Our target is an Rrf2 family transcriptional regulator from Spirochaetaceae: MNISTKTRYGFRLMIYLGLNHSENGSIQLGEIADKENISFKYLEKIVQMLKRSGLVSVKRGPKGGYRLMRPAENILLLDIYECLEGSSSVIGCVDNDMCDQNSSCTTISLWRGLTDVIKNFFSTQTLADIISEYQDKNHMFYI

We start from this nanobody, numbered sequentially along the chain: DVQLQASGGGSVQAGGSLRLSCVASQNISSFKGMGWYRQVPGSQRERVALIAGVIILYAGSVEGRFTISRDNAKNSIYLQMNNLKPEDSAVYYCRAMKDGFYWGQGTQVTVSS

Predicted starting complex, target first:
């Protein structure tokens, strides 16, 4: 399994939005780019994918910016992962049953099993879960 | 639909142990996962432990001291809490992941120094 730079930065973007979420505000992309040390242009690409998938929303105007489309506790890690990678399968043929070689039937149950573990791992965790763990570690360091 | 009943909280001195139980109203073998969370007043709930299939995760602050386990026959998960510290004092909640998230009522854990 390969985790792209796009996906890693997308998770960092989503965590930043959740950590800095306020009921009355949105976060400008330039702020995120500066704080996370990610190029603005690359972050624009990522945020557009997240917006199309319904994970973030944009607010126009002088106080505009980006925010989570729904509470972090209602955003699965799987939602973020699949938005940015397009598939959570270990091997592409597992998703579409396109393995047509003699050995594919013999080993497909193995790869399907691994795929199910990965999907279960991501689908049982929310953005709030990882934000909470991050805050817990930070409180230990600063208290 | 899914009801969770957490129990086993109480007061204990630092260094002591407690065992929390969470009983589900449905067969937990069909759940995607279950976990324990805790909340100190004025803070958000934090994940303490997760069991999802063969995957078990712990918060760093409790790793090595707490053990989550599951008994499908009793529709239950447990949290064995050893070497308790005053900072473990909180209301503990169980959460089930099925077709959505379901929370149990909390059980208070108080650790005195």
């Amino acid at each position: 399994m390969n985790i792209s730079t796009k996906t890693r930065y997308g998770f960092r973007l989503m965590i930043y939005l959740g950590l800095n979420h306020s009921e009355n505000g949105s976060i400008q992309l330039g702020e995120i780019a500066d704080k996370e040390n990610i190029s603005f242009k690359y972050l624009e690409k990522i945020v557009q994918m997240l917006k199309r998938s319904g994970l973030v929303s944009v607010k126009r105007g002088p106080k505009g910016g980006y925010r989570l489309m729904r509470p972090a506790e209602n955003i699965l890690l799987l939602d973020i992962y699949e938005c940015l990678e397009g598939s959570s399968s270990v091997i592409g043929c597992v998703d579409n049953d396109m393995c047509d070689q003699n050995s594919s039937c013999t080993t497909i149950s193995l790869w399907r099993g691994l795929t199910d573990v990965i999907k279960n791992f991501f689908s049982t965790q929310t953005l709030a879960d990882i934000i909470s763990e991050y805050q817990d570690k930070n409180h230990m360091f600063y208290i | 639909d899914v009801q969770l009943q957490a129990s086993g909280g109480g007061s204990v001195q630092a260094g002591g142990s407690l065992r929390l139980s969470c009983v589900a109203s449905q067969n937990i073998s069909s759940f995607k996962g279950m976990g324990w969370y805790r909340q100190v007043p004025g803070s958000q709930r934090e994940r303490v432990a997760l069991i999802a299939g063969v995957i078990i995760l712990y918060a760093g602050s409790v790793e090595g001291r707490f053990t989550i386990s599951r008994d499908n026959a009793k529709n239950s998960i447990y949290l064995q809490m050893n070497n308790l510290k005053p900072e473990d004092s909180a209301v503990y909640y169980c959460r089930a992941m099925k077709d959505g998230f379901y929370w149990g009522q909390g059980t208070q854990v108080t650790v005195s120094s």

Every structure and outcome here is a computed prediction, untested by experiment.

## Candidate 1: G53D+I55L

The prediction for G53D+I55L lists its effect on binding as favorable, compared with the starting design. Both replacements sit in CDR2. Binder residue 53 only grazes the target's N120 before and after, and leucine 55 rests against the target's F121, as isoleucine did.

The difference lies next door: the binder's V54 now meets target V117 and N120, while its A52 leaves target T124. The loop may settle better against the helix, though we cannot credit either replacement alone. This candidate becomes our reference, the best design so far, on which we build.

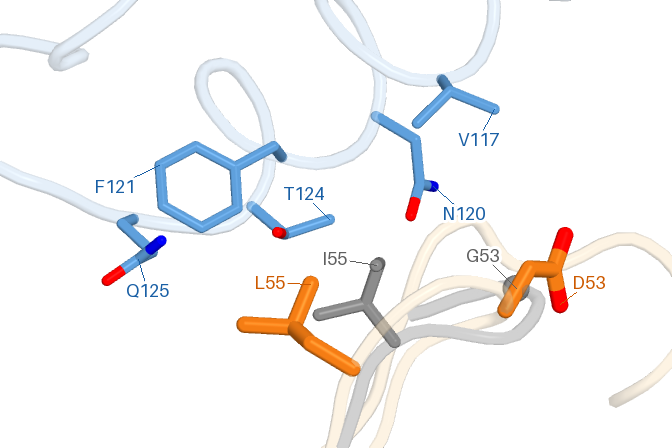
I55L and G53D near target V117, N120, F121 and T124, with old side chains gray, new ones orange and target residues blue. Dashes in these pictures mark polar contacts in a single prediction; the text counts only contacts that most of the models share.

## Candidate 2: M97F

The M97F variant is predicted to bind far more strongly than the reference. In CDR3, methionine only brushes the target's L76, S123 and T124, whereas phenylalanine packs against L76 and T124. A broad, rigid ring probably covers that leucine and the threonine's methyl group better than a flexible chain does.

Elsewhere, the binder's R45 gains a salt bridge to target E73, its D53 backbone bonds to target N120, and its A52 returns to target T124. In exchange, binder L50 loses its packing on target Q125, and binder R95 gives up target T124 and D129. We carry M97F forward.

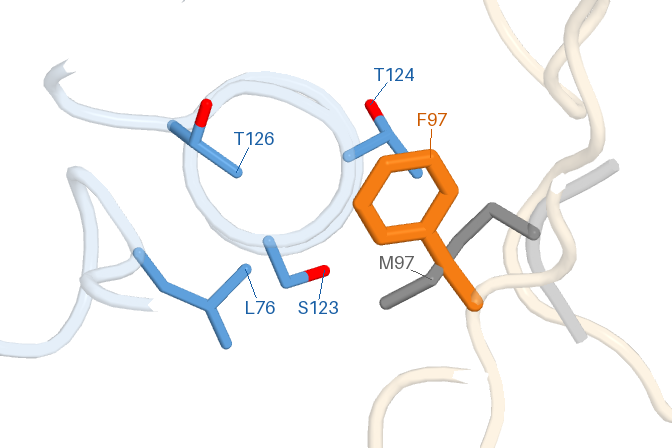
M97F beside target L76, S123, T124 and T126.

## Candidate 3: F31I

F31I in the binder is expected to lower affinity for the target. Neither side chain at this CDR1 position makes a lasting target contact, so direct contacts don't explain the result. Yet the binder's R45, R95 and F101 lose their respective links to target E73, N74 and L76. Perhaps the ring supports the nanobody's loops from within. We keep F31.

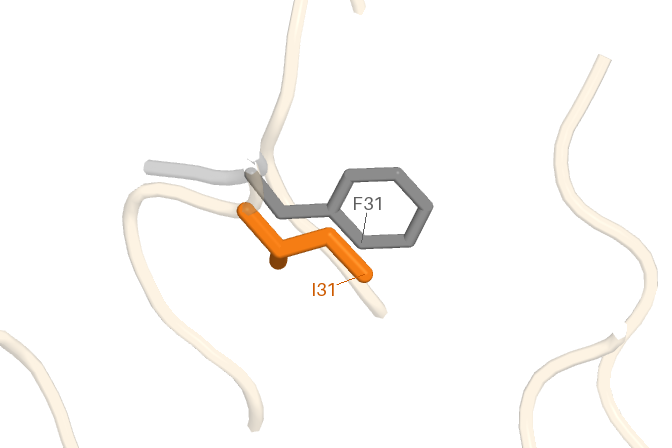
F31I, with no target residue close enough to be drawn.

## Candidate 4: K32Y+L57N+F97Y+F101Y

For K32Y+L57N+F97Y+F101Y, the predicted effect on binding is strongly unfavorable. In the reference, the backbone of K32 in CDR1 bonds to target N120, and L57 in CDR2 skims target Q125. In CDR3, F97 and F101 share the target's L76.

The variant cannot be placed reliably, so we have no new contacts to read. Tyrosine hydroxyls may be costly to bury beside a leucine, but any of these replacements could be responsible. The reference stands.

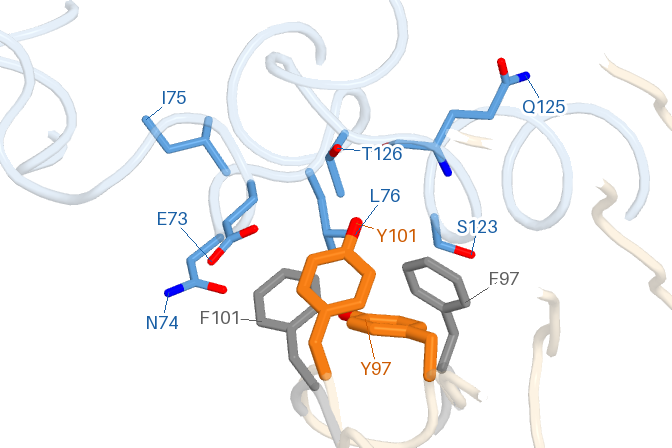
F101Y and F97Y, laid onto the reference pose, near target E73, N74, L76 and T126.

## Candidate 5: A52S+V54F+L57V+F101M

The A52S+V54F+L57V+F101M variant is predicted to bind more strongly than the reference. In CDR2, alanine 52 leaned on target T124, while serine offers a hydroxyl and hydrogen bonds to target N120. Phenylalanine 54 keeps valine's packing on target V117 and N120 and extends it to D116, although the backbone bonds from binder residues 53 and 54 to N120 disappear.

Valine 57 gives up a faint contact with target Q125, and methionine 101 covers target N74 and L76 as phenylalanine did. The new hydrogen bond and wider helix coverage plausibly help, but neither is tested alone. All four replacements enter the reference.

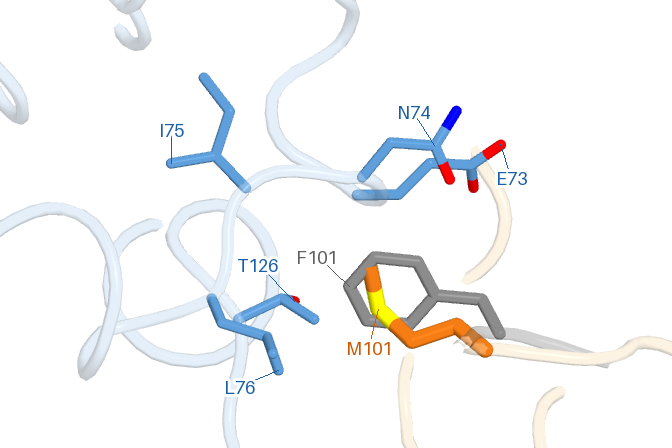
F101M beside target E73, N74, I75, L76 and T126.

## Candidate 6: F97M

F97M in the binder is expected to reduce affinity. Methionine still lies against target T124 but loses the ring's packing on L76. The binder's R95 swaps its bonds to target E73 and N74 for the backbone of T124, and new packing by binder L50 on target Q125 and binder M101 on target T126 apparently fails to compensate.

We have now seen this exchange alone in both directions, and both predictions favor phenylalanine. F97 stays.

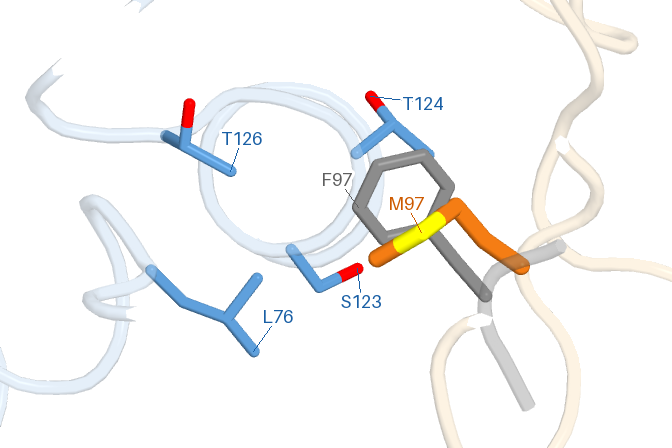
F97M beside target L76, S123, T124 and T126.

## Candidate 7: S52P+F97M

The prediction for S52P+F97M puts its effect on binding as highly unfavorable. The binder's S52 had bonded to target N120 and its F97 had covered target L76 and T124; now no dependable arrangement emerges. Since F97M alone costs less, proline probably adds harm: it has no hydroxyl and constrains the CDR2 backbone. We take neither replacement.

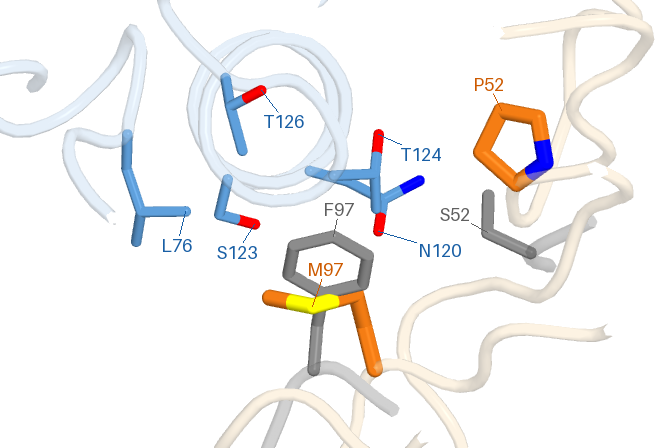
F97M and S52P near target L76, N120, S123 and T124.

## Candidate 8: R95D

The R95D variant is predicted to show far weaker binding than the reference. This CDR3 arginine hydrogen bonds to the target's N74 and the backbone of E73. With aspartate, the binder's placement becomes uncertain. Aspartate is much shorter, cannot donate those bonds, and would bring negative charge toward the target's acidic E73 and D129. Reach and charge may both matter, and we retain R95.

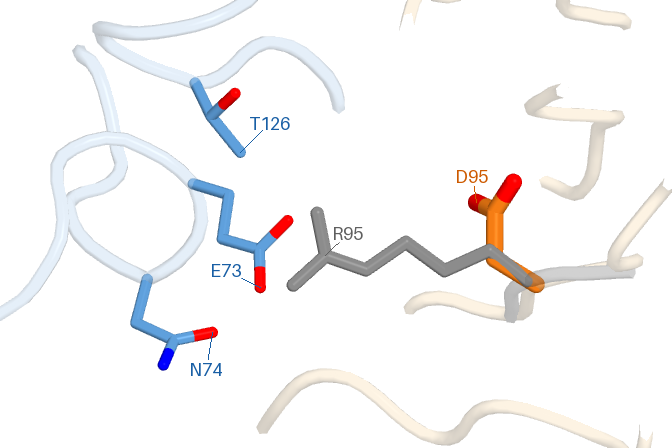
R95D, laid onto the reference pose, near target E73, N74 and T126.

## Candidate 9: S52A+F54V+L55I+F97M

S52A+F54V+L55I+F97M is expected to lower affinity sharply. Each binder position returns to its starting residue. Alanine 52 trades the bond to target N120 for packing on T124. Valine 54 loses target D116, though it touches F121 and regains a backbone bond to N120. Isoleucine 55 stays on target F121, and methionine 97 loses target L76.

The binder's R95 moves from target E73 and N74 to T124 and D129, and its R45 loses the salt bridge to E73. The drop exceeds that of F97M alone, suggesting that the reference's CDR2 residues matter as a group. We keep them.

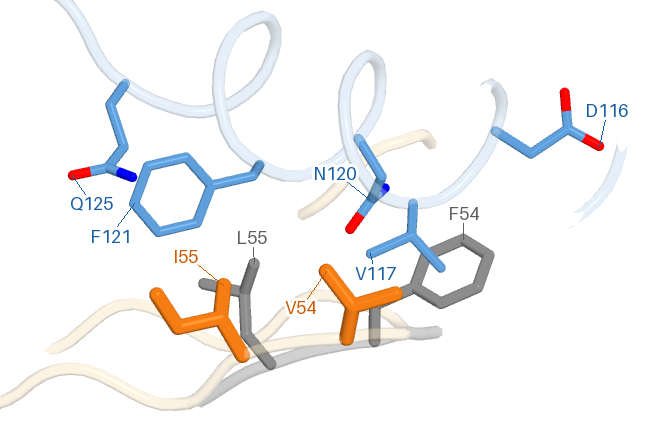
F54V and L55I beside target D116, V117, N120 and F121.

## Candidate 10: L50Y

For L50Y, the computed effect on binding is severely unfavorable. Leucine 50, at the start of CDR2, sits against target T124, and with tyrosine there is no trustworthy model of the complex. The likely reading is that a long, rigid ring with a polar tip does not fit this space. L50 remains.

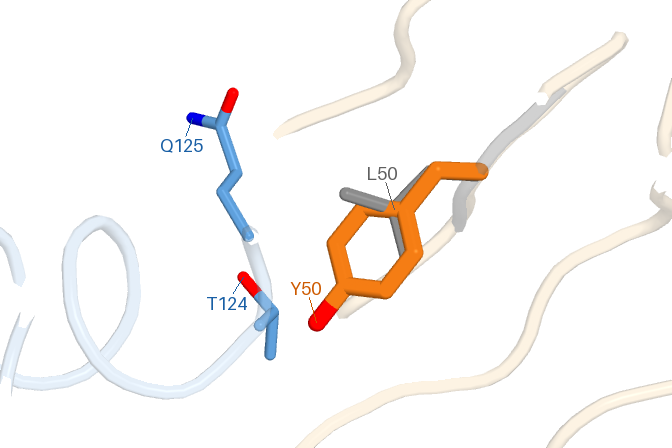
L50Y, laid onto the reference pose, near target T124 and Q125.

## Candidate 11: F54N+F97Y

The F54N+F97Y variant is predicted to bind much more weakly than the reference. The binder's F54 had covered target D116, V117 and N120, and its F97 target L76 and T124. What replaces those contacts is unclear, as the variant finds no convincing position. Both changes add polarity where a nonpolar ring was packing, which may explain the loss, though we cannot divide the blame. Neither is kept.

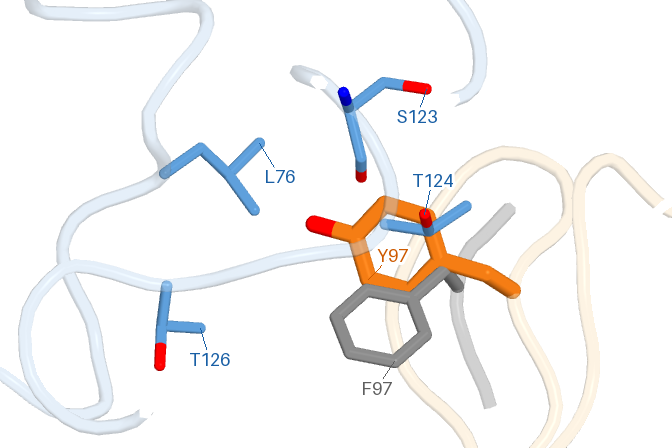
F97Y beside target L76, S123, T124 and T126.

## Candidate 12: K32R+G33A+L50I+F54L

K32R+G33A+L50I+F54L in the binder is expected to cut affinity greatly. In CDR1, arginine 32 keeps the backbone bond to target N120 and adds packing and a hydrogen bond at S123. Alanine 33 presses on target T124, which glycine scarcely reached. In CDR2, isoleucine 50 loosens leucine's contact with T124, while leucine 54 meets the same target residues as phenylalanine.

These contacts don't readily explain so large a loss, and they remind us that added contacts need not mean a better fit. The reference is unchanged.

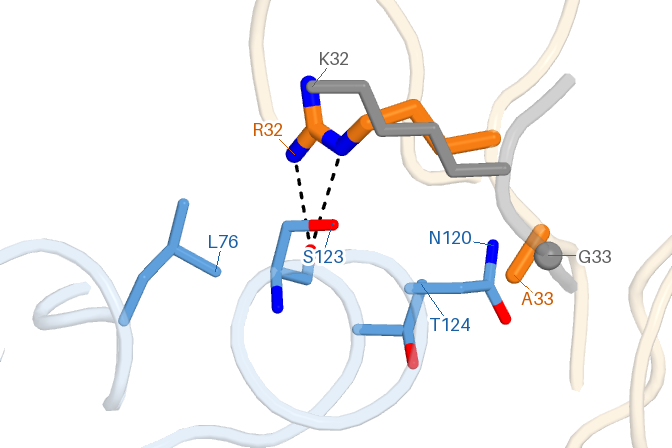
K32R and G33A near target L76, N120, S123 and T124.

## Candidate 13: K32L+L55F+F97Q+M101S

The prediction for K32L+L55F+F97Q+M101S gives its effect on binding as very unfavorable. The binder shifts on the target. Its leucine 32 preserves the backbone bond to target N120, and its phenylalanine 55 touches N120 as well as F121.

In CDR3, however, glutamine 97 holds target T124 without L76, and serine 101 lets go of target N74 and L76. The binder's R45 and R95 also lose their links to that target loop. Polar replacements probably leave L76 without a hydrophobic partner, although the other changes may contribute. We carry nothing forward.

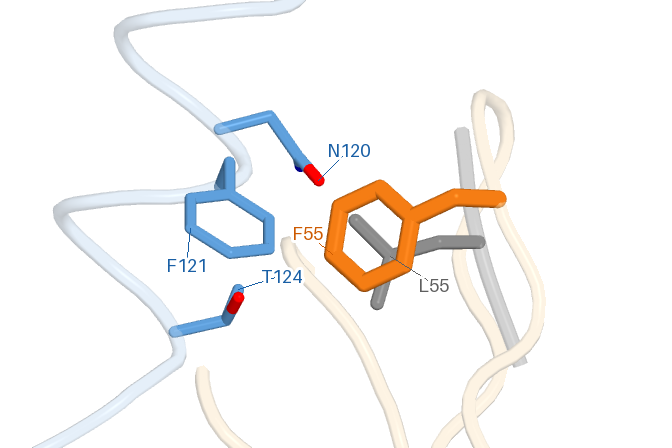
L55F beside target N120, F121 and T124.

## Candidate 14: S52H+F97H

The S52H+F97H variant is expected to bind far less well than the reference. No reliable complex is predicted, so we reason from the old contacts. Histidine may be too bulky where the binder's serine bonded to target N120, and too polar where its phenylalanine covered target L76 and T124. We set both aside.

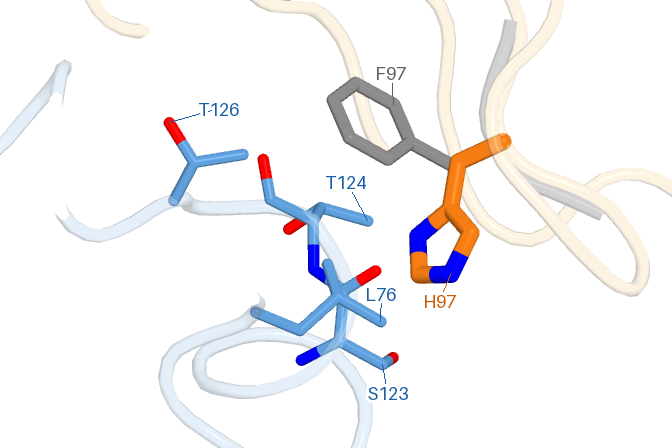
F97H, laid onto the reference pose, near target L76, S123, T124 and T126.

## Candidate 15: S52F+F54R+R95Y+F97H

S52F+F54R+R95Y+F97H is expected to lower affinity steeply. The binder's hydrogen bonding S52 and R95 give way to bulky rings, while the phenylalanines that covered target V117 and L76 become charged or polar. That probably mismatches both the target's helix and its loop, but the geometry is too uncertain to say which matters more. The reference holds.

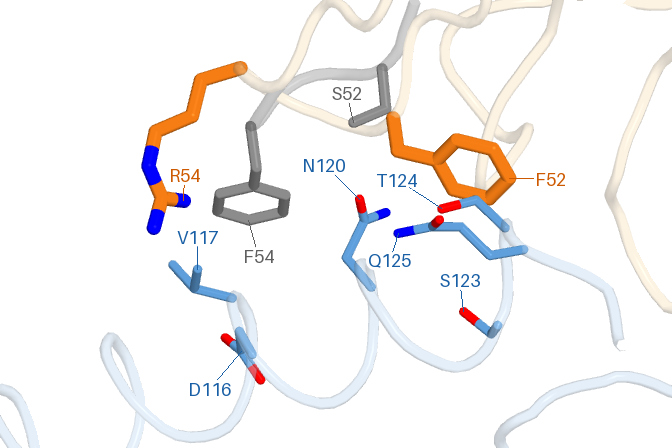
F54R and S52F, laid onto the reference pose, near target D116, V117, N120 and T124.

## Candidate 16: L50T+S52R+F54T+R95Y

For L50T+S52R+F54T+R95Y, the modelled effect on binding is strongly unfavorable. The binder has no settled placement, so our reasons are inferences. Threonines offer less nonpolar surface to target T124 and V117, arginine may crowd the space beside target N120, and tyrosine is unlikely to reproduce the bonds from binder R95 to target E73 and N74. We adopt none of them.

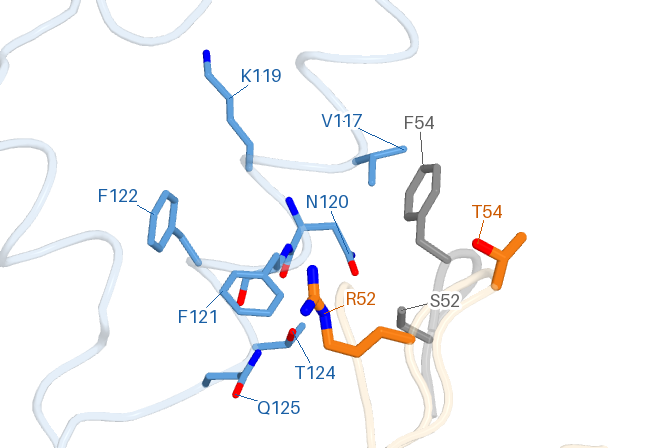
S52R and F54T, laid onto the reference pose, near target V117, N120, F121 and T124.

## What this target asks of a binder

The best design overall is candidate 5, predicted to bind far better than the start. It carries A52S+G53D+V54F+I55L+L57V+M97F+F101M.

Here is its sequence: DVQLQASGGGSVQAGGSLRLSCVASQNISSFKGMGWYRQVPGSQRERVALISDFLIVYAGSVEGRFTISRDNAKNSIYLQMNNLKPEDSAVYYCRAFKDGMYWGQGTQVTVSS

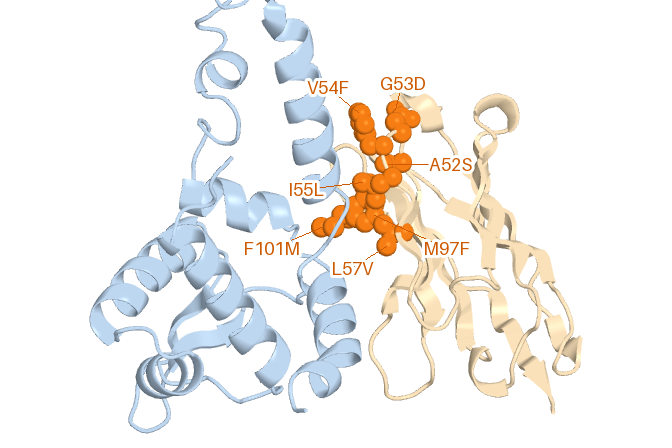
The final complex, with the target pale blue, the binder pale orange and side chains that differ from the start as orange spheres.

The predictions favor hydrophobic cover on two target patches, with polar links around them. At the target's L76 and T124, the clearest preference is phenylalanine at binder position 97, accompanied by M101 on L76 and L50 on T124. Along the target helix from D116 to F121, the favored binder combination is a small hydrogen bonding S52, an aromatic F54 and an aliphatic L55, though these are supported only as a group.

Around those patches, the predictions favor a long hydrogen bond donor, arginine, at binder position 95, reaching target E73 and N74. The binder's K32 holds target N120 through its backbone. Its framework residues, never varied here, add R45 against target E73, Y37 against target D129, and R47 against target Q125, D129 and E133.

The predictions argue against aspartate at binder position 95, tyrosine at 50, and isoleucine in place of F31, even though that residue makes no steady contact. With less certainty, since the changes come in combinations, they also disfavor proline or bulky residues at 52 and polar side chains at 54 and 97.